Designing a minibinder against UPF0102 protein ED352_12635

The surface covered by the binder on UPF0102 protein ED352_12635, from Bacteroidales, comprised one side of a helix, the neighbouring strands and nearby loops. It combined nonpolar side chains and accessible backbone with several charged residues. All structures and binding outcomes here were computed, not measured.

Target sequence: MAKHNELGQWGEQIAADLLVTKGYAIVERNWRVGNMELDIVAMKGSRIVFVEVKTRSSDFVDPADAVDRRRMMRMVRAAHSYVRSREIPHEVQFDVIIIVGNPESGATPRVEHIADAFLPPLRTVR

Starting binder, 75 residues: SEREELEELKEALGKELAKASLILVKKKGADELKKMFFEFYEIVEKEEDLSKLKEFAKSPKYKSFVKAVKELGKQ

Here is the predicted structure of the unmutated complex.
Amino acid sequence: MAKHNELGQWGEQIAADLLVTKGYAIVERNWRVGNMELDIVAMKGSRIVFVEVKTRSSDFVDPADAVDRRRMMRMVRAAHSYVRSREIPHEVQFDVIIIVGNPESGATPRVEHIADAFLPPLRTVR
Amino acid sequence: SEREELEELKEALGKELAKASLILVKKKGADELKKMFFEFYEIVEKEEDLSKLKEFAKSPKYKSFVKAVKELGKQ
């Protein structure tokens, strides 16, 4: 069994469903090679889109989580590996989906989708 | 305009393909349907002629693909 918590799995499913309603085609879910992980790989228009899903049970944001260059660089490295290994010709886009809610509450979660949240992969991410 | 109609058709087909992708990504098999998905995705994205895209959308091959993926999702 892959290492997942139920909150993260719940959020990832919500994100995938939302992306489909917006016309994203889902290519990978939970891609892993070595230490590299990608939550969702999708396609939209002429772009391949790497989507990071952040799920929280509350609106509180740890200041450390608000600025996480190291996490962004790991995602960019994983995306480059994915693109290279499959010889993907498409331009790359990075999205973030933030989900705030609790799967057990029955209440509709609050969802924010930040499309094109990072600079293209051909640029240095700071 | 014809450009607007083309983009509207691309959006509609793109949403249909997106729904198909959610079913296909969950299935370990279905290699032929997955190949057809990528072929059709590229056709929709690259076609700039409205008449040709309309012909594709009505084609038996595309309609059969959509039906087959929907049936796969019921399993």
């Amino acid at each position: 069994m892959a290492k997942h918590n139920e909150l993260g799995q719940w959020g990832e499913q919500i994100a995938a469903d939302l992306l489909v309603t917006k016309g994203y085609a889902i290519v990978e879910r939970n891609w892993r090679v070595g230490n590299m992980e990608l939550d969702i790989v999708a396609m939209k228009g002429s772009r391949i889109v790497f989507v990071e899903v952040k799920t929280r049970s509350s609106d509180f944001v740890d200041p450390a989580d608000a600025v996480d260059r190291r996490r962004m660089m790991r995602m960019v490295r994983a995306a480059h590996s994915y693109v290279r290994s499959r010889e993907i010709p498409h331009e790359v886009q990075f999205d973030v989906i933030i989900i705030v809610g609790n799967p057990e509450s029955g209440a509709t979660p609050r969802v924010e989708h930040i499309a094109d949240a990072f600079l293209p992969p051909l640029r240095t991410v700071r | 305009s014809e450009r607007e109609e083309l983009e509207e058709l691309k959006e509609a087909l793109g949403k249909e393909l997106a729904k198909a992708s959610l079913i296909l990504v969950k299935k370990k098999g279905a290699d032929e349907l997955k190949k057809m998905f990528f072929e059709f995705y590229e056709i929709v994205e690259k076609e700039e002629d409205l008449s040709k895209l309309k012909e594709f959308a009505k084609s038996p091959k595309y309609k059969s693909f959509v039906k087959a993926v929907k049936e796969l999702g019921k399993q």

The binder's first helix lay across target Val20, Gly23, Ala25 and Ile26, reaching Glu28 and Arg29. Its second helix covered target Ala25, Val27, Met43 and Gly45. Each candidate was made from the current lead, the best design up to that point.

1. For this binder, S21L with F38L was predicted to hinder binding. Binder Ser21 had rested against target Ala25 and Ile26 and hydrogen-bonded to the Ile26 backbone, while binder Phe38 had covered target Val27 and Met43. The candidate could not be placed reliably. Leucine offers neither a hydroxyl nor an aromatic ring, and either loss may have mattered. The starting design remained the current lead.

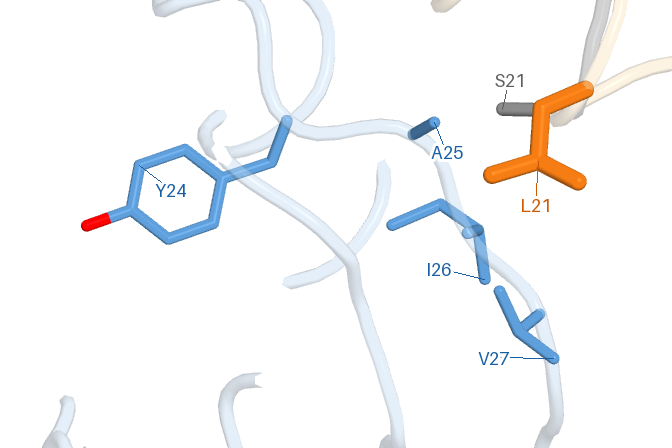
S21L overlaid on the earlier pose, with the old side chain gray, the new one orange, and target Tyr24 to Val27 blue. These views use one predicted model apiece and draw its polar contacts as dashes; only those that persist from model to model count as bonds in the text.

2. Carrying F37W, the binder was expected to be weaker than the current lead. Phe37, on its second helix, had contacted target Ala25, but no dependable bound arrangement emerged with tryptophan. The larger ring may have fitted poorly against the strand. The edit was dropped.

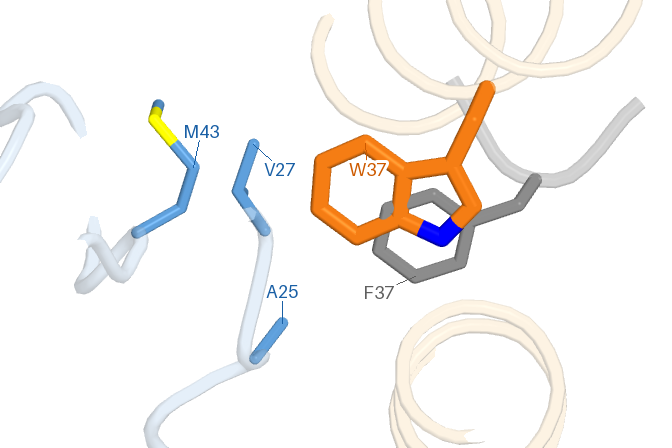
F37W beside target Ala25, Val27 and Met43.

3. Following K34R and E45M, predicted binding was enhanced. Binder position 34 made no consistent target contact as lysine or arginine. Binder Glu45 had touched only target Gly45, whereas methionine also reached target Ser46 and His90; elsewhere, binder Ala18 lost contact with target Val20. A flexible, nonpolar chain plausibly suited these loops, although neither edit was tested alone. Both were carried forward.

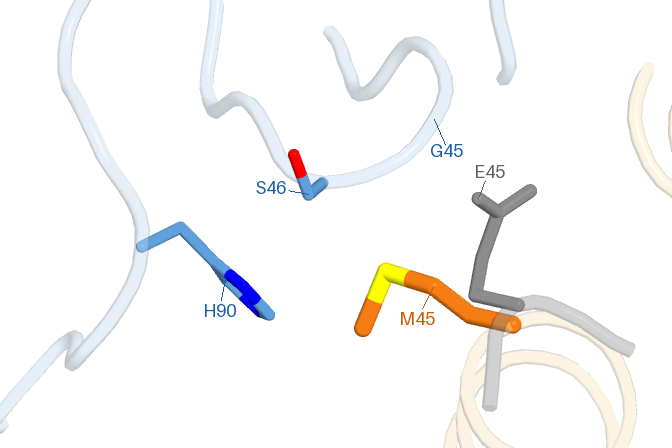
E45M with target Gly45, Ser46 and His90.

4. Taken on its own, K26Q appeared to favor modelled binding strongly. Lys26, on the binder's first helix, had held a positive charge near target Arg29. Glutamine only grazed target Gln13 and Arg29, and binder Ala18 regained its contact with target Val20. Relief of charge repulsion seemed the likeliest explanation. This candidate became the current lead.

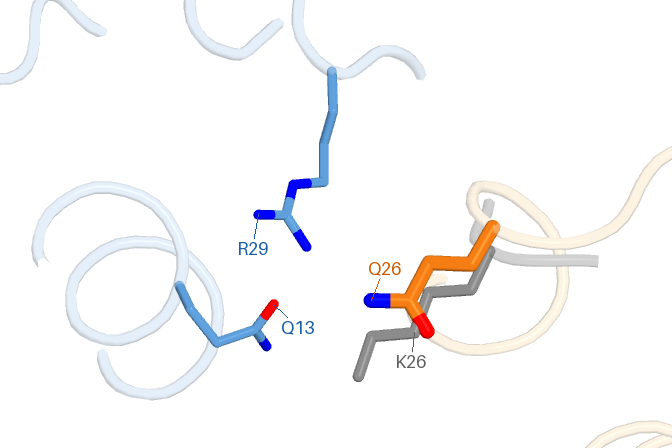
K26Q near target Gln13 and Arg29.

5. For this binder, K19F with F37R was predicted to hinder binding severely. Binder Lys19 had leaned on target Val20, and binder Phe37 on target Ala25; where their replacements sat was uncertain. Arginine may have brought charge onto a nonpolar patch, but its effect could not be separated from that of K19F. Neither edit was kept.

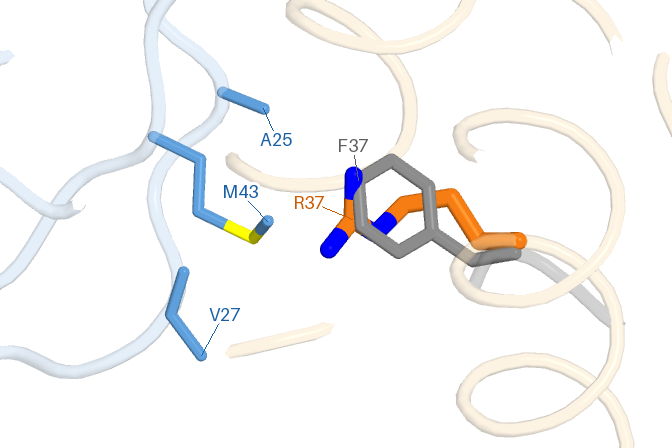
F37R overlaid on the earlier pose, with target Ala25, Val27 and Met43.

6. Carrying A18S, the binder was predicted to be far weaker than the current lead. Serine preserved the alanine's contacts with target Val20 and Gly23 and added hydrogen bonds to the backbone of target Gly23 and Tyr24. The contacts alone did not explain the loss. Perhaps the site was too snug, or the new bonds failed to repay the cost of stripping water from the hydroxyl. Alanine stayed.

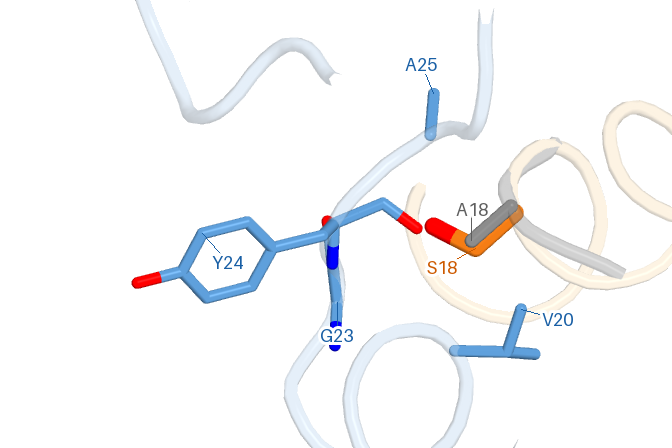
A18S among target Val20, Gly23, Tyr24 and Ala25.

7. Following Q26D, computed binding was essentially unaltered. Binder Gln26 had only brushed target Gln13 and Arg29, while aspartate formed a salt bridge with that arginine. Charge pairs often gain little when water competes for them, so removing repulsion may have been all this position needed. The current lead kept glutamine.

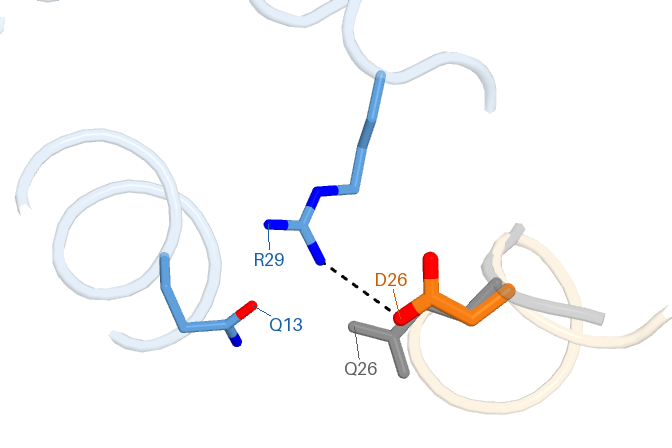
Q26D with target Gln13 and Arg29.

8. Taken on its own, A18Y appeared to disfavor predicted binding heavily. Binder Ala18 had nestled against target Val20 and Gly23, and the tyrosine candidate had no trustworthy placement. Together with the serine result, this suggested a close approach with room for little more than a methyl group. The edit was discarded.

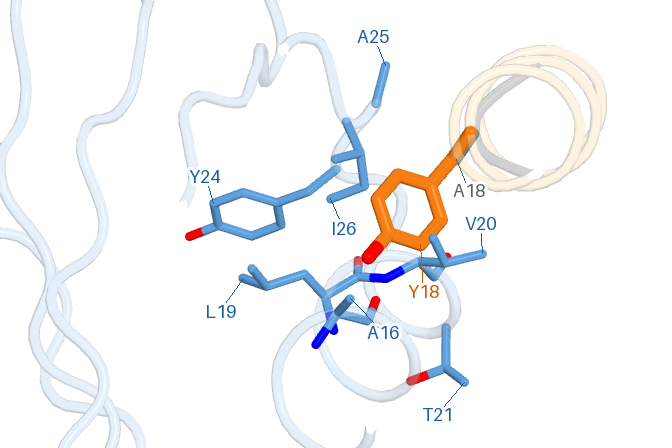
A18Y overlaid on the earlier pose, with target residues including Val20, Tyr24 and Ile26.

9. For this binder, Q26K with Y62F was computed to hinder binding. Like glutamine, lysine made only glancing contact with target Gln13 and Arg29. Position 62, on the binder's fourth helix, had no lasting target contact in either form. Renewed repulsion would fit candidate 4, though the contacts did not show it and Y62F may have contributed. The current lead stood.

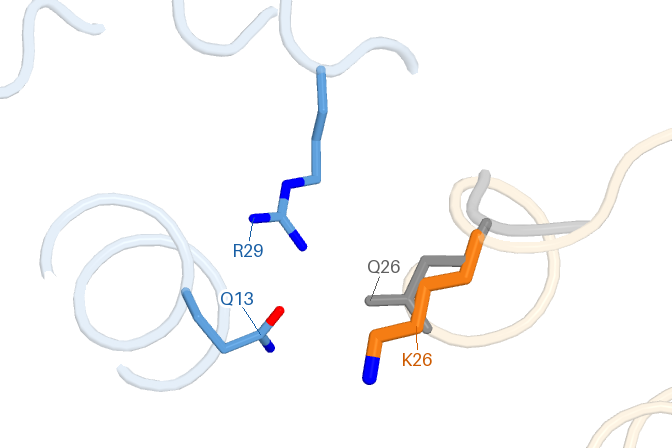
Q26K beside target Gln13 and Arg29.

10. Carrying Y41F and M45L, the binder was expected to be weaker than the current lead. Binder Tyr41 had contacted target Ala25 and Met43 and hydrogen-bonded to the backbone of target Gly45; phenylalanine retained only the Met43 contact. Binder Met45 touched just target Gly45 in the current lead, and leucine added target Ser46. The missing hydroxyl was therefore a plausible cause, though not an isolated one. Both edits were dropped.

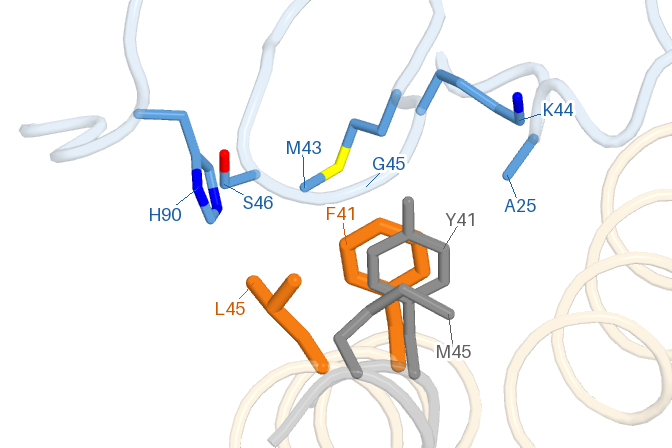
Y41F and M45L with target Ala25, Met43, Gly45, Ser46 and His90.

11. Following S21L, this time alone, predicted binding was sharply reduced. Binder Ser21 had sat against target Ala25 and Ile26, and no reliable complex emerged with leucine. The bulkier side chain could not reproduce a hydroxyl's hydrogen bond to the target Ile26 backbone and probably crowded the strand. Serine was retained.

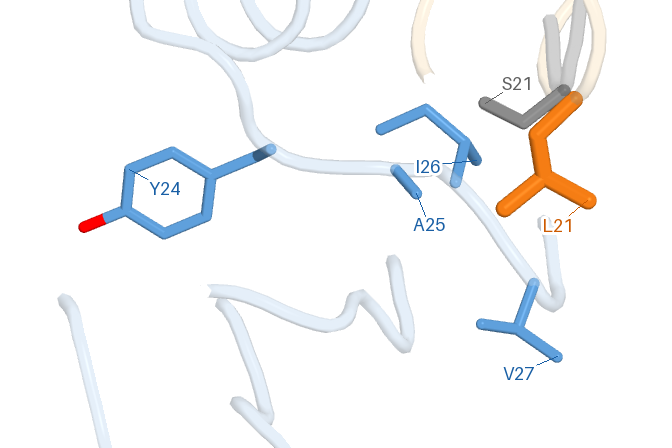
S21L overlaid on the earlier pose, beside target Tyr24, Ala25, Ile26 and Val27.

12. Taken on its own, E42D appeared binding-neutral in the predictions. Glu42, on the binder's second helix, had skimmed target His90, while the shorter aspartate kept the charge but made no persistent contact. So light a touch apparently contributed little. The current lead was unchanged.

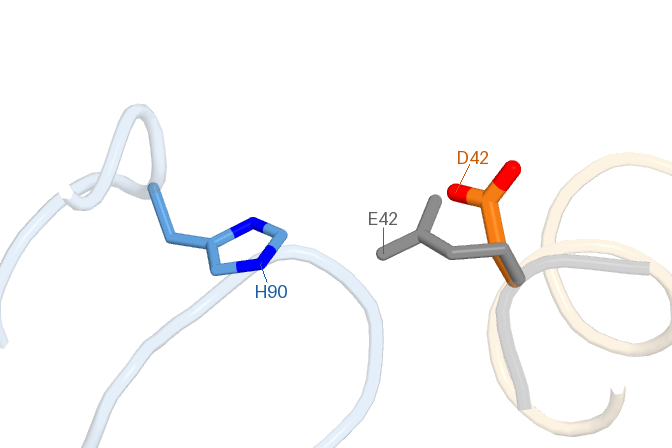
E42D with target His90.

13. For this binder, K19E with Y41F was predicted to hinder binding greatly. Binder Lys19 had lain against target Val20, and binder Tyr41 had engaged target Ala25, Met43 and the Gly45 backbone. The new contacts could not be established. One edit shortened a side chain and reversed its charge, the other removed a hydroxyl, and either could have been costly. Neither was adopted.

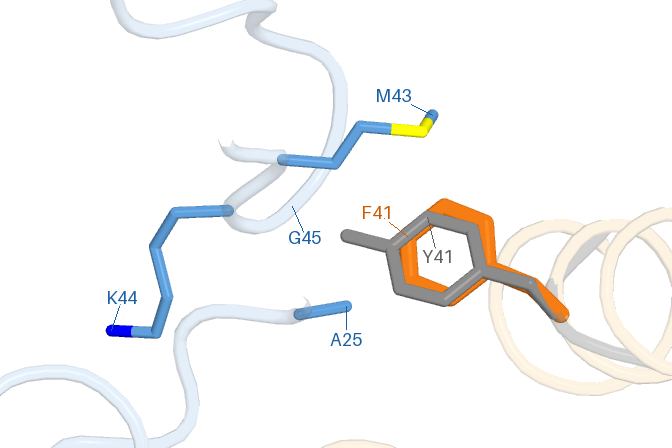
Y41F overlaid on the earlier pose, with target Ala25, Met43, Lys44 and Gly45.

14. Carrying K19P, the binder was expected to be much weaker than the current lead. Proline met target Val20 just as lysine had, so the contacts offered no explanation. Proline lacks the backbone hydrogen that helices use for internal bonding, and it may have destabilized the binder's first helix. Lysine stayed.

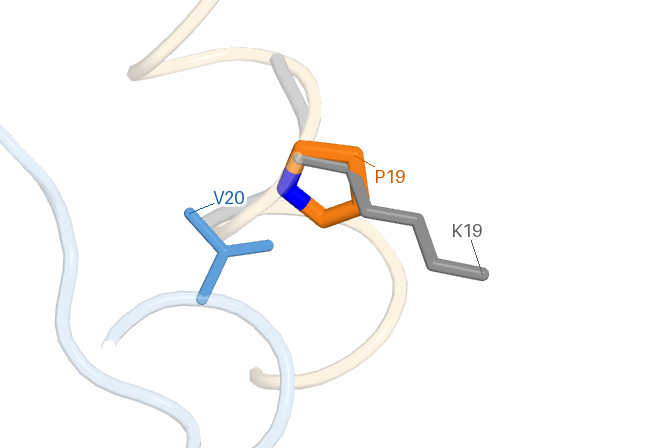
K19P next to target Val20.

15. Following L22W and Y41L, modelled binding was greatly reduced. Binder Leu22 had pressed against target Val20, while binder Tyr41 had spanned target Ala25, Met43 and Gly45. The candidate's position on the target was unresolved. Tryptophan may have been too bulky, and leucine lacked tyrosine's reach and hydroxyl, but their separate effects were unknown. Both were set aside.

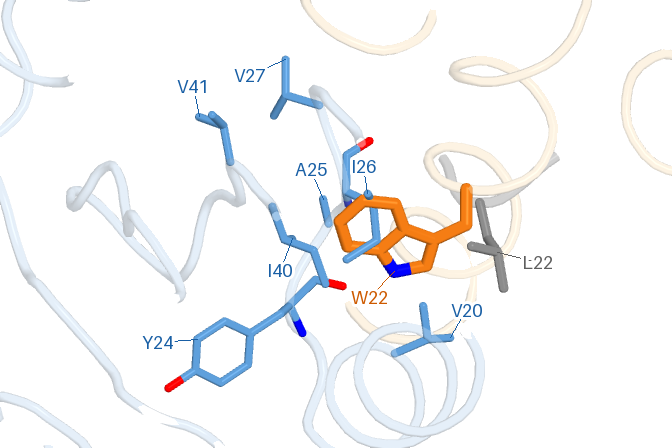
L22W overlaid on the earlier pose, with target residues including Val20, Ala25 and Ile26.

16. Taken on its own, G14F appeared to favor computed binding. Gly14, on the binder's first helix, had scarcely reached target Gly23. Phenylalanine settled against target Gly45, and binder Tyr41 also gained packing there. A ring can lie close against glycine's unshielded backbone, and replacing the binder's own glycine may also have steadied its helix. This candidate became the current lead.

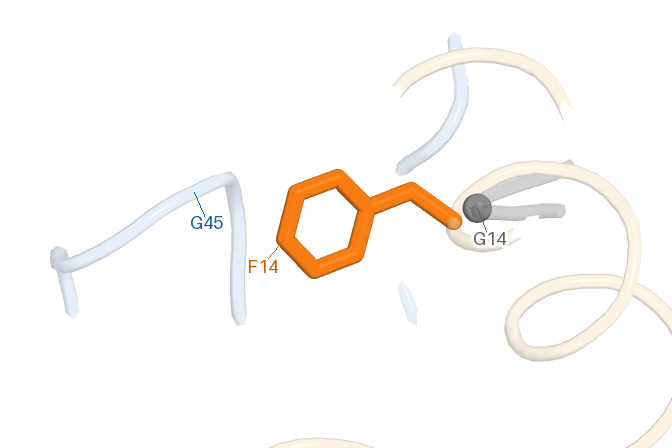
G14F with target Gly45.

The best design overall was candidate 16, which carried G14F, K26Q, K34R and E45M. It was predicted to bind far better than the starting design, with a confidently modelled interface.

Final sequence: SEREELEELKEALFKELAKASLILVQKKGADELRKMFFEFYEIVMKEEDLSKLKEFAKSPKYKSFVKAVKELGKQ

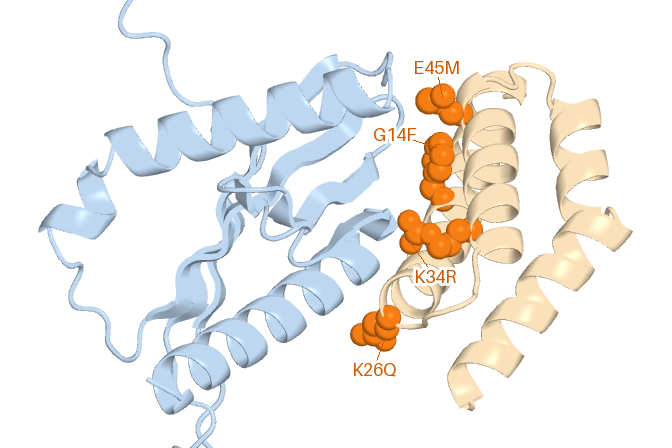
The whole final complex, with the target pale blue, the binder pale orange, and side chains that differ from the start as orange spheres.

On the binder's first helix, the predictions favored small residues where it met the target closely: alanine at 18 against target Val20 and Gly23, and serine at 21 bonding to the target Ile26 backbone. Around them, binder Lys19 and Leu22 covered target Val20, the untested binder Val25 met target Ile26, Glu28 and Arg29, and phenylalanine at binder position 14 reached target Gly45. Near target Arg29, neutral glutamine and acidic aspartate served about equally at binder position 26.

On the second helix, the favored design kept Phe37 and Phe38 over target Ala25, Val27 and Met43, with Tyr41 supplying both a ring and a hydrogen bond to the target Gly45 backbone. Binder Met45 lay against the target loops. Support for binder positions 22, 38, 41 and 45 came only from paired edits. The predictions argued against enlarging binder positions 18, 21 or 37, adding polarity at 18, placing proline at 19, or presenting a positive charge to target Arg29.